The target is the ATP-dependent Clp protease adaptor ClpS from a Bacteroidota bacterium.

Target sequence: MNADYINNPKMDEASSKRGGLNKFLILHNDDFHTFDYVVDALVEVCNHDSAQAEQCAYIAHYKGKCDIKKGRFDKLNVMKQELLEKELIVTIE

Starting nanobody binder, numbered sequentially along the chain: QVQLQESGGGLVQAGGSLRLSCAVSGSISSIYLIGWYRQAPGKQREFVASITSRGYTFYRDSVKGRFTISRDNAKNTVYLQMNSLKPEDTAVYYCNAHRGFGRNLDSPNAYWGQGTQVTVSS

A model of the two together, with the target as the first chain:
């Protein structure tokens, strides 16, 4: 299963050319939360539709982690802090 | 509460086929994963296959191409079609339904059926 559901090859190429400022917000699996809790958090914080959020959660479940958003650090850091307040395990890489 | 009822196990010769069924009832609206695990005597329980509510499937490598998991939402039933069976597939097969984001099978977010025996003779 490919973990990069929100990326477009043309979009990725263009982002790389603009100075490599793109980072990835990464959701890590945990044994504490339900799928419902995780899916709701991704919809609320990352503006995913439910299908996209479910797919990200399934990938993190099976692979241990999933790229849930790509973008500039400052934008991703706002999302990261909101997800950390919901006790999810997230990093920017 | 979620209840799982397996059926379809039995004795089959190597190279043969079986179809397992798992009927799911109860509070099923938040169950994201339904799947199959198996356990041979003296061994740890191992993952076989799973299917998401949207129909995505996942398989243990040793069964890919031989086993197919599917679901019938109208009947709330998940199937495991097992083809080209080998003696090493002999085990008790358990249906599992899963709310938990983690992979801890002892979680209160995981539900198990009673198991159905599959025996593959050489």

Every structure and outcome here comes from computational prediction rather than measurement.

## Trial 1: Two CDR2 serines

S50D/S53V replaces two serines in the starting binder, which has no reliable pose from which to read contacts. Is the variant a stronger or weaker binder?

Prediction: Much stronger, and it becomes the incumbent. Binder Asp50 hydrogen-bonds to and rests against target Tyr62, while binder Val53 only grazes target Tyr58. A carboxylate is a good partner for a tyrosine hydroxyl, which may help settle the pose, but neither swap is tested alone.

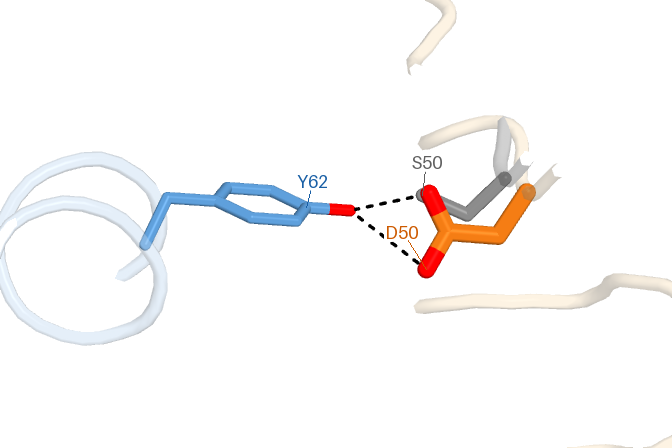
S50D beside target Tyr62, with the old side chain gray, the new one orange and the target blue. Only one of the repeated predictions is pictured each time, with dashes for its possible hydrogen bonds; the discussion ignores those that don't recur across predictions.

## Trial 2: A methyl group in CDR1

Binder Ser30 lightly brushes target Asp36. Should S30T be avoided?

Prediction: Not necessarily; it is about neutral, and the incumbent stays. Threonine keeps both the hydroxyl and the faint contact, and its extra methyl apparently adds little.

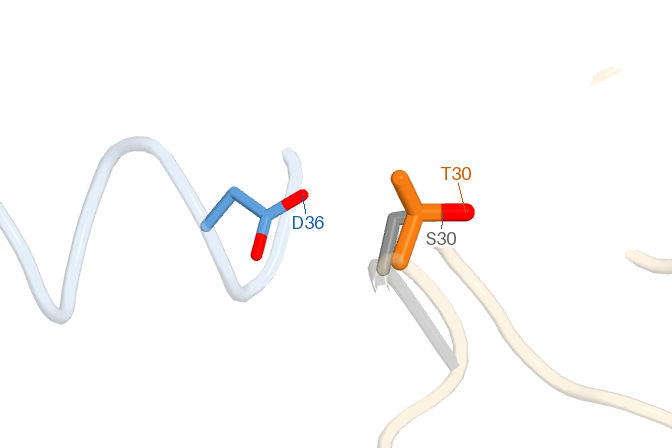
S30T beside target Asp36.

## Trial 3: Branched side chains

Binder Arg54 skims target Ala51 and Glu54, and binder Gly102 shares a backbone hydrogen bond with target Asp30. Does R54I/G102T render the binder less effective?

Prediction: Yes, far less effective, with no dependable pose. A branched residue may distort the backbone where glycine sits close to the target, though losing the arginine could also matter.

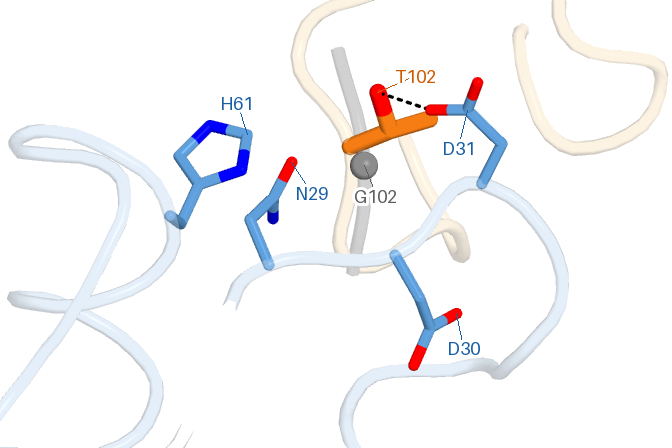
G102T with target Asn29, Asp30, Asp31 and His61.

## Trial 4: Exchanging aromatic rings

Binder Tyr32 contacts target Phe35, Asp36, Val39, Glu54 and Tyr58, hydrogen-bonding to Asp36 and, through its backbone, Tyr58. Binder Phe101 occupies a pocket lined by target Leu27, Asn29, Asp30, Phe35, Val38, Ala57 and Ala60. Is Y32F/F101W an improvement over the incumbent?

Prediction: No, it is a step backward. Binder Trp101 adds contacts with target His28 and hydrogen bonds to Asn29 and Asp30, but binder Phe32 loses both of tyrosine's bonds. Binder Leu33 also leaves target Tyr58, and binder Arg103 loses its bond to target Asp31. The missing hydroxyl, the bulkier ring or both may be responsible.

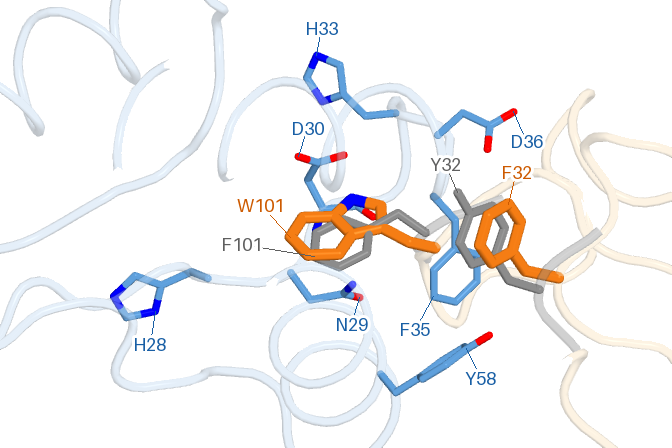
Y32F/F101W with target residues including His28, Asp30, Asp36 and Tyr58.

## Trial 5: Two aliphatic swaps

Y32V/G102L replaces the binder tyrosine lying against target Phe35 and Asp36, and the glycine bonded to target Asp30. Is this a stronger or weaker binder than the incumbent?

Prediction: Much weaker, and it cannot be placed reliably. Valine probably covers too little of the tyrosine's site, and leucine may crowd the glycine's, but their effects cannot be separated.

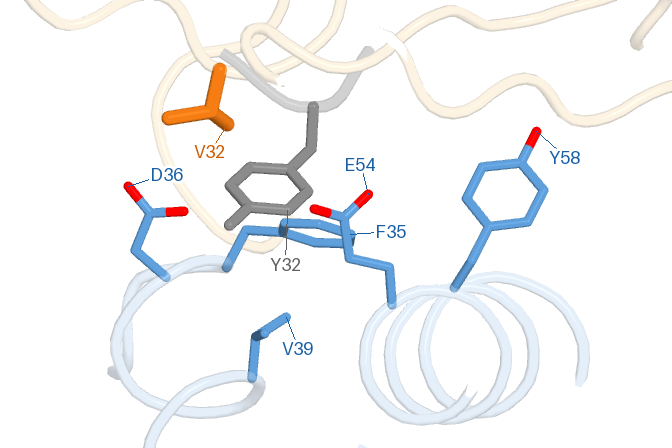
Y32V with target Phe35, Asp36, Val39, Glu54 and Tyr58.

## Trial 6: One tyrosine out, another in

Binder Tyr56 has no consistent target contact, whereas binder Phe101 fills the largely nonpolar pocket. Should Y56I/F101Y be avoided?

Prediction: Yes, modelled binding drops. Binder Ile56 likewise finds no steady partner. Binder Tyr101 stays in the pocket and hydrogen-bonds to the backbone of target His28, while binder Asp50 loses its packing against target Tyr62. Burying a hydroxyl may cost more than the new bond repays, although an indirect effect of Y56I remains possible.

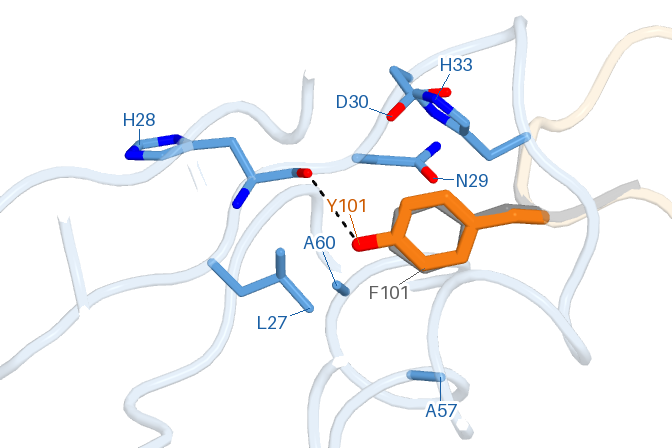
F101Y with target residues including Leu27, His28, Ala57 and Ala60.

## Trial 7: Two polar rings

Binder Leu33 nestles among target Phe35, Tyr58 and His61, and binder Asn104 just reaches target Asp31. Does L33H/N104Y make the binder less effective?

Prediction: Yes, far less effective, leaving no trustworthy pose. Histidine may be too polar for this aromatic patch, or tyrosine too bulky beside the aspartate.

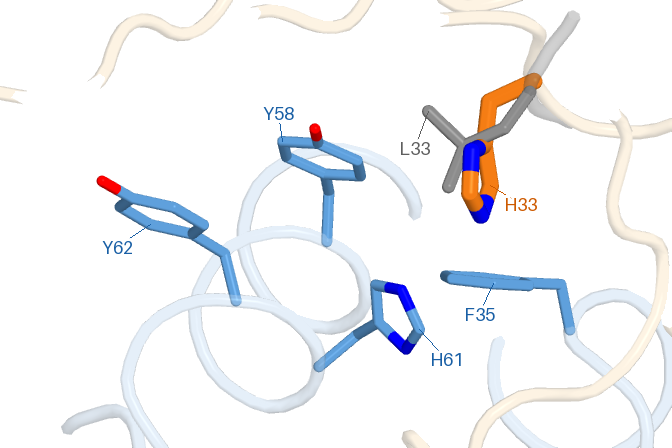
L33H with target Phe35, Tyr58, His61 and Tyr62.

## Trial 8: Tryptophan and proline in CDR3

Near the pocket-filling Phe101, binder Arg103 leans on target His61 and bonds through its backbone to target Asp31. Is F101W/R103P an improvement?

Prediction: No, it is a large step backward, and no clear pose emerges. Proline lacks an amide hydrogen and restricts the backbone, so it may disrupt this loop's bonding. Tryptophan, also present in the milder setback of trial 4, may contribute.

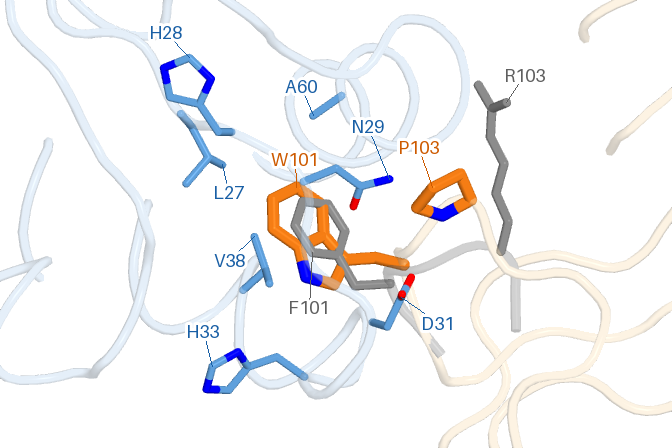
F101W/R103P with target residues including Leu27, Asp31, His33 and Val38.

## Trial 9: Phenylalanine in CDR1

L33F replaces the binder leucine that touches target Phe35, Tyr58 and His61. Is the variant stronger or weaker than the incumbent?

Prediction: Neither, about on par, so leucine stays. Binder Phe33 keeps those partners and adds target Tyr62, and binder Tyr56 now meets target Tyr58. However, binder Tyr32 loses target Val39 and Glu54, so gains and losses plausibly cancel.

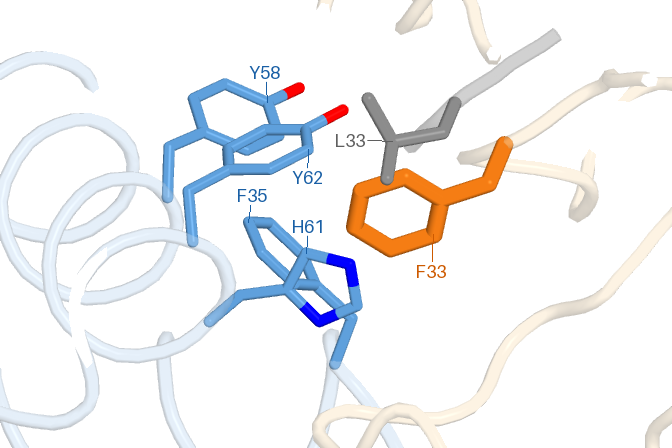
L33F with target Phe35, Tyr58, His61 and Tyr62.

## Trial 10: Lysine in CDR2

Binder Thr52 sits against target Tyr58. Should T52K be avoided?

Prediction: Yes, expected binding falls. Lysine gives up that contact for a salt bridge with target Glu54. The ion pair may not repay the cost of stripping water from two charges and pinning down a flexible chain.

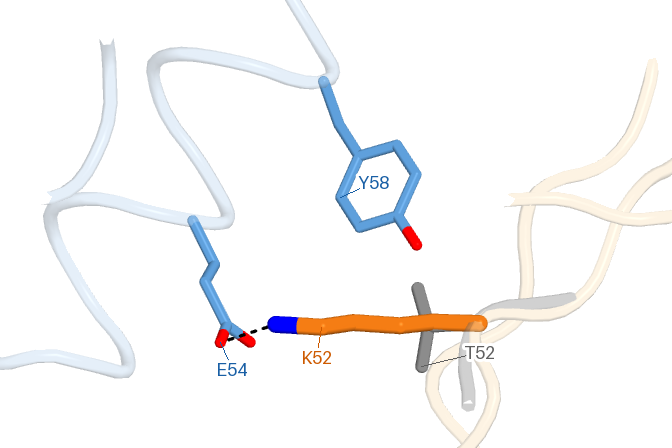
T52K with target Glu54 and Tyr58, the old binder overlaid on the new pose.

## Trial 11: Lysine in CDR3

Binder Asn104 makes only glancing contact with target Asp31. Does N104K render the binder less effective?

Prediction: No, more effective, and the swap joins the incumbent. Binder Lys104 lies against target Asp31, where its reach and positive charge probably suit the acidic side chain. As the only swap, it earns the credit.

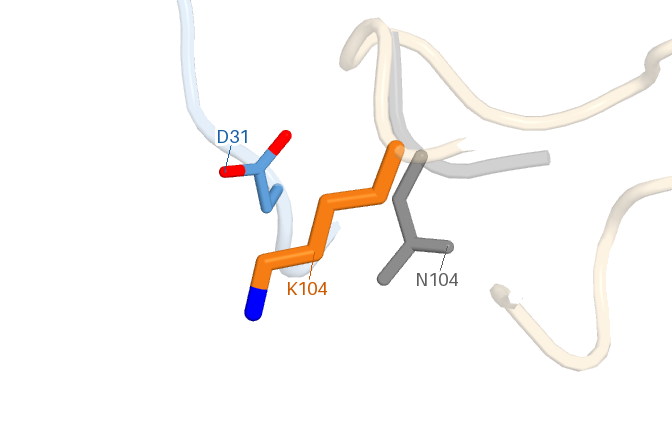
N104K beside target Asp31.

## Trial 12: Two nonpolar swaps

In the new incumbent, binder Ser30 hydrogen-bonds to target Asp36, and binder Asp50 to target Tyr62. Is S30V/D50A an improvement?

Prediction: No, it is a major step backward. Neither new residue holds a steady contact, although binder Arg54 gains packing against target Glu54. Removing two hydrogen bonds likely explains the decline, with each one's share unknown.

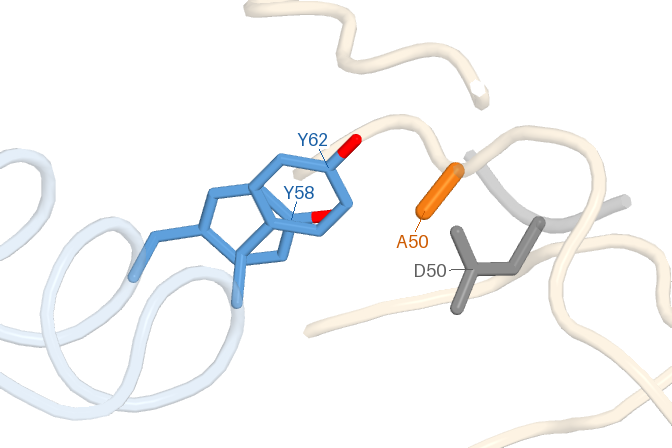
D50A with target Tyr58 and Tyr62.

## Trial 13: Asparagine and arginine

Binder Thr52 rests on target Tyr58, and binder His98 grazes target His61. Is T52N/H98R a stronger or weaker binder than the incumbent?

Prediction: Much stronger, and both swaps are carried forward. The new residues only brush those same partners. Elsewhere, the backbone of binder Phe101 gains a hydrogen bond to target Asn29, and binder Arg54 leaves target Ala51. These small changes explain neither the size of the gain nor which swap drives it.

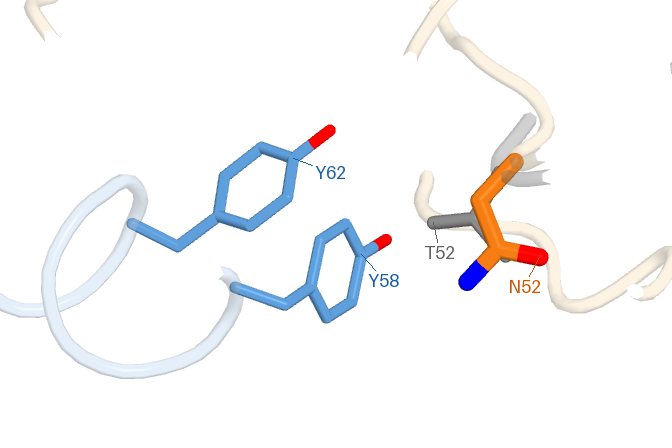
T52N with target Tyr58 and Tyr62.

## Trial 14: Isoleucine and tyrosine

Binder Tyr32 now touches target Phe35, Asp36 and Val39, still hydrogen-bonding to Asp36, while binder Arg54 forms a salt bridge with target Glu54. Should Y32I/R54Y be avoided?

Prediction: Yes, computed binding drops sharply. Binder Ile32 retains only target Phe35, and binder Tyr54 meets target Glu54 with packing and a hydrogen bond. A new contact between binder Arg99 and target Thr34 seemingly cannot offset the lost tyrosine contacts and charge pairing.

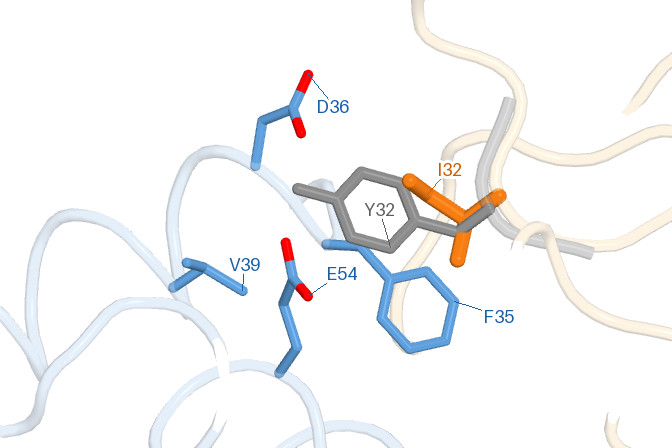
Y32I with target Phe35, Asp36, Val39 and Glu54.

## Trial 15: Neighbors in CDR3

Binder Gly100 skims target His33, Thr34, Phe35 and His61, beside the pocket holding binder Phe101. Does G100A/F101T make the binder less effective?

Prediction: Yes, far less effective. Binder Ala100 makes only faint contacts. Binder Thr101 keeps the backbone bonds and adds hydrogen bonds to target Asp30 and His33, but no longer reaches target Leu27, Ala57 or Ala60. Binder Tyr32 also loses target Val39. An underfilled pocket is a likely cause, though alanine may contribute.

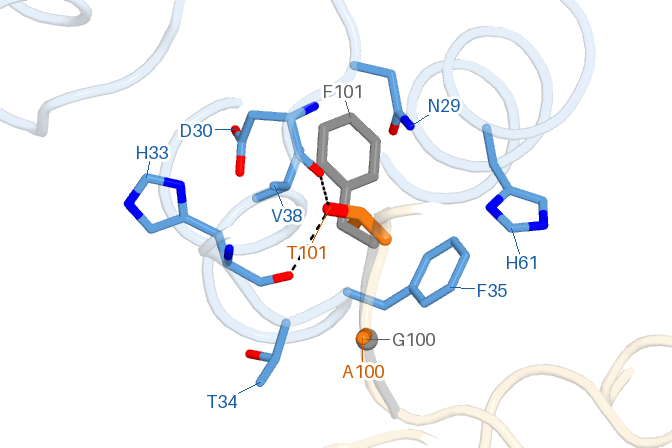
G100A/F101T with target residues including Asp30, His33, Thr34 and Phe35.

## Trial 16: Two isoleucines

Binder Tyr32 engages target Phe35, Asp36 and Val39, and binder Phe58 lies against target Tyr62. Is Y32I/F58I an improvement over the incumbent?

Prediction: No, it is a long step backward. Binder Ile32 touches target Phe35 and Tyr58, and binder Ile58 and Phe47 both meet target Tyr62. Target Asp36, however, loses its hydrogen bonds from binder positions 30 and 32. That loss fits trial 14, although Y32I is never tested alone.

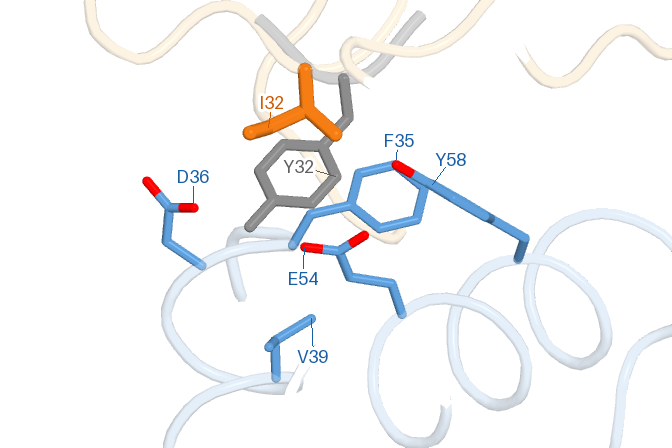
Y32I with target Phe35, Asp36, Val39, Glu54 and Tyr58.

## What ClpS wants from a binder

The best design comes from trial 13. It carries S50D/T52N/S53V/H98R/N104K and is predicted to bind far better than the start.

Final sequence: QVQLQESGGGLVQAGGSLRLSCAVSGSISSIYLIGWYRQAPGKQREFVADINVRGYTFYRDSVKGRFTISRDNAKNTVYLQMNSLKPEDTAVYYCNARRGFGRKLDSPNAYWGQGTQVTVSS

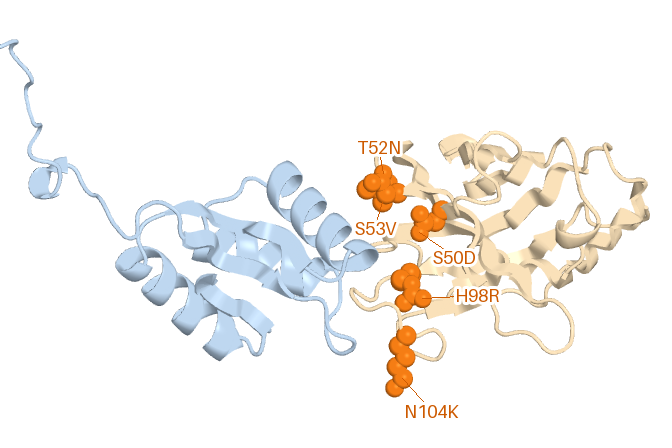
The final complex, with the target pale blue, the binder pale orange and side chains that differ from the start as orange spheres.

The predictions favor phenylalanine at binder position 101, filling the pocket around target Leu27, Val38, Ala57 and Ala60. Around it, binder Arg99, Gly102 and Arg103 make backbone hydrogen bonds to target Phe35, Asp30 and Asp31, respectively. Binder Lys104, also against target Asp31, is the only gain traced to a single swap.

In CDR1, they favor hydroxyls on Ser30 and Tyr32 for target Asp36, and leucine or phenylalanine at position 33 for the aromatic patch. In CDR2, Asp50 and Phe58 hold target Tyr62, and Arg54 pairs with target Glu54. Binder Asn52 and Arg98 are favored together, for unclear reasons.

The predictions disfavor T52K and, on evidence from paired swaps only, replacing binder Tyr32, Asp50, Arg54, Phe101 or Gly102, or placing histidine at 33 or proline at 103. An added hydrogen bond or salt bridge is no guarantee of better predicted binding, especially when existing contacts are lost along the way.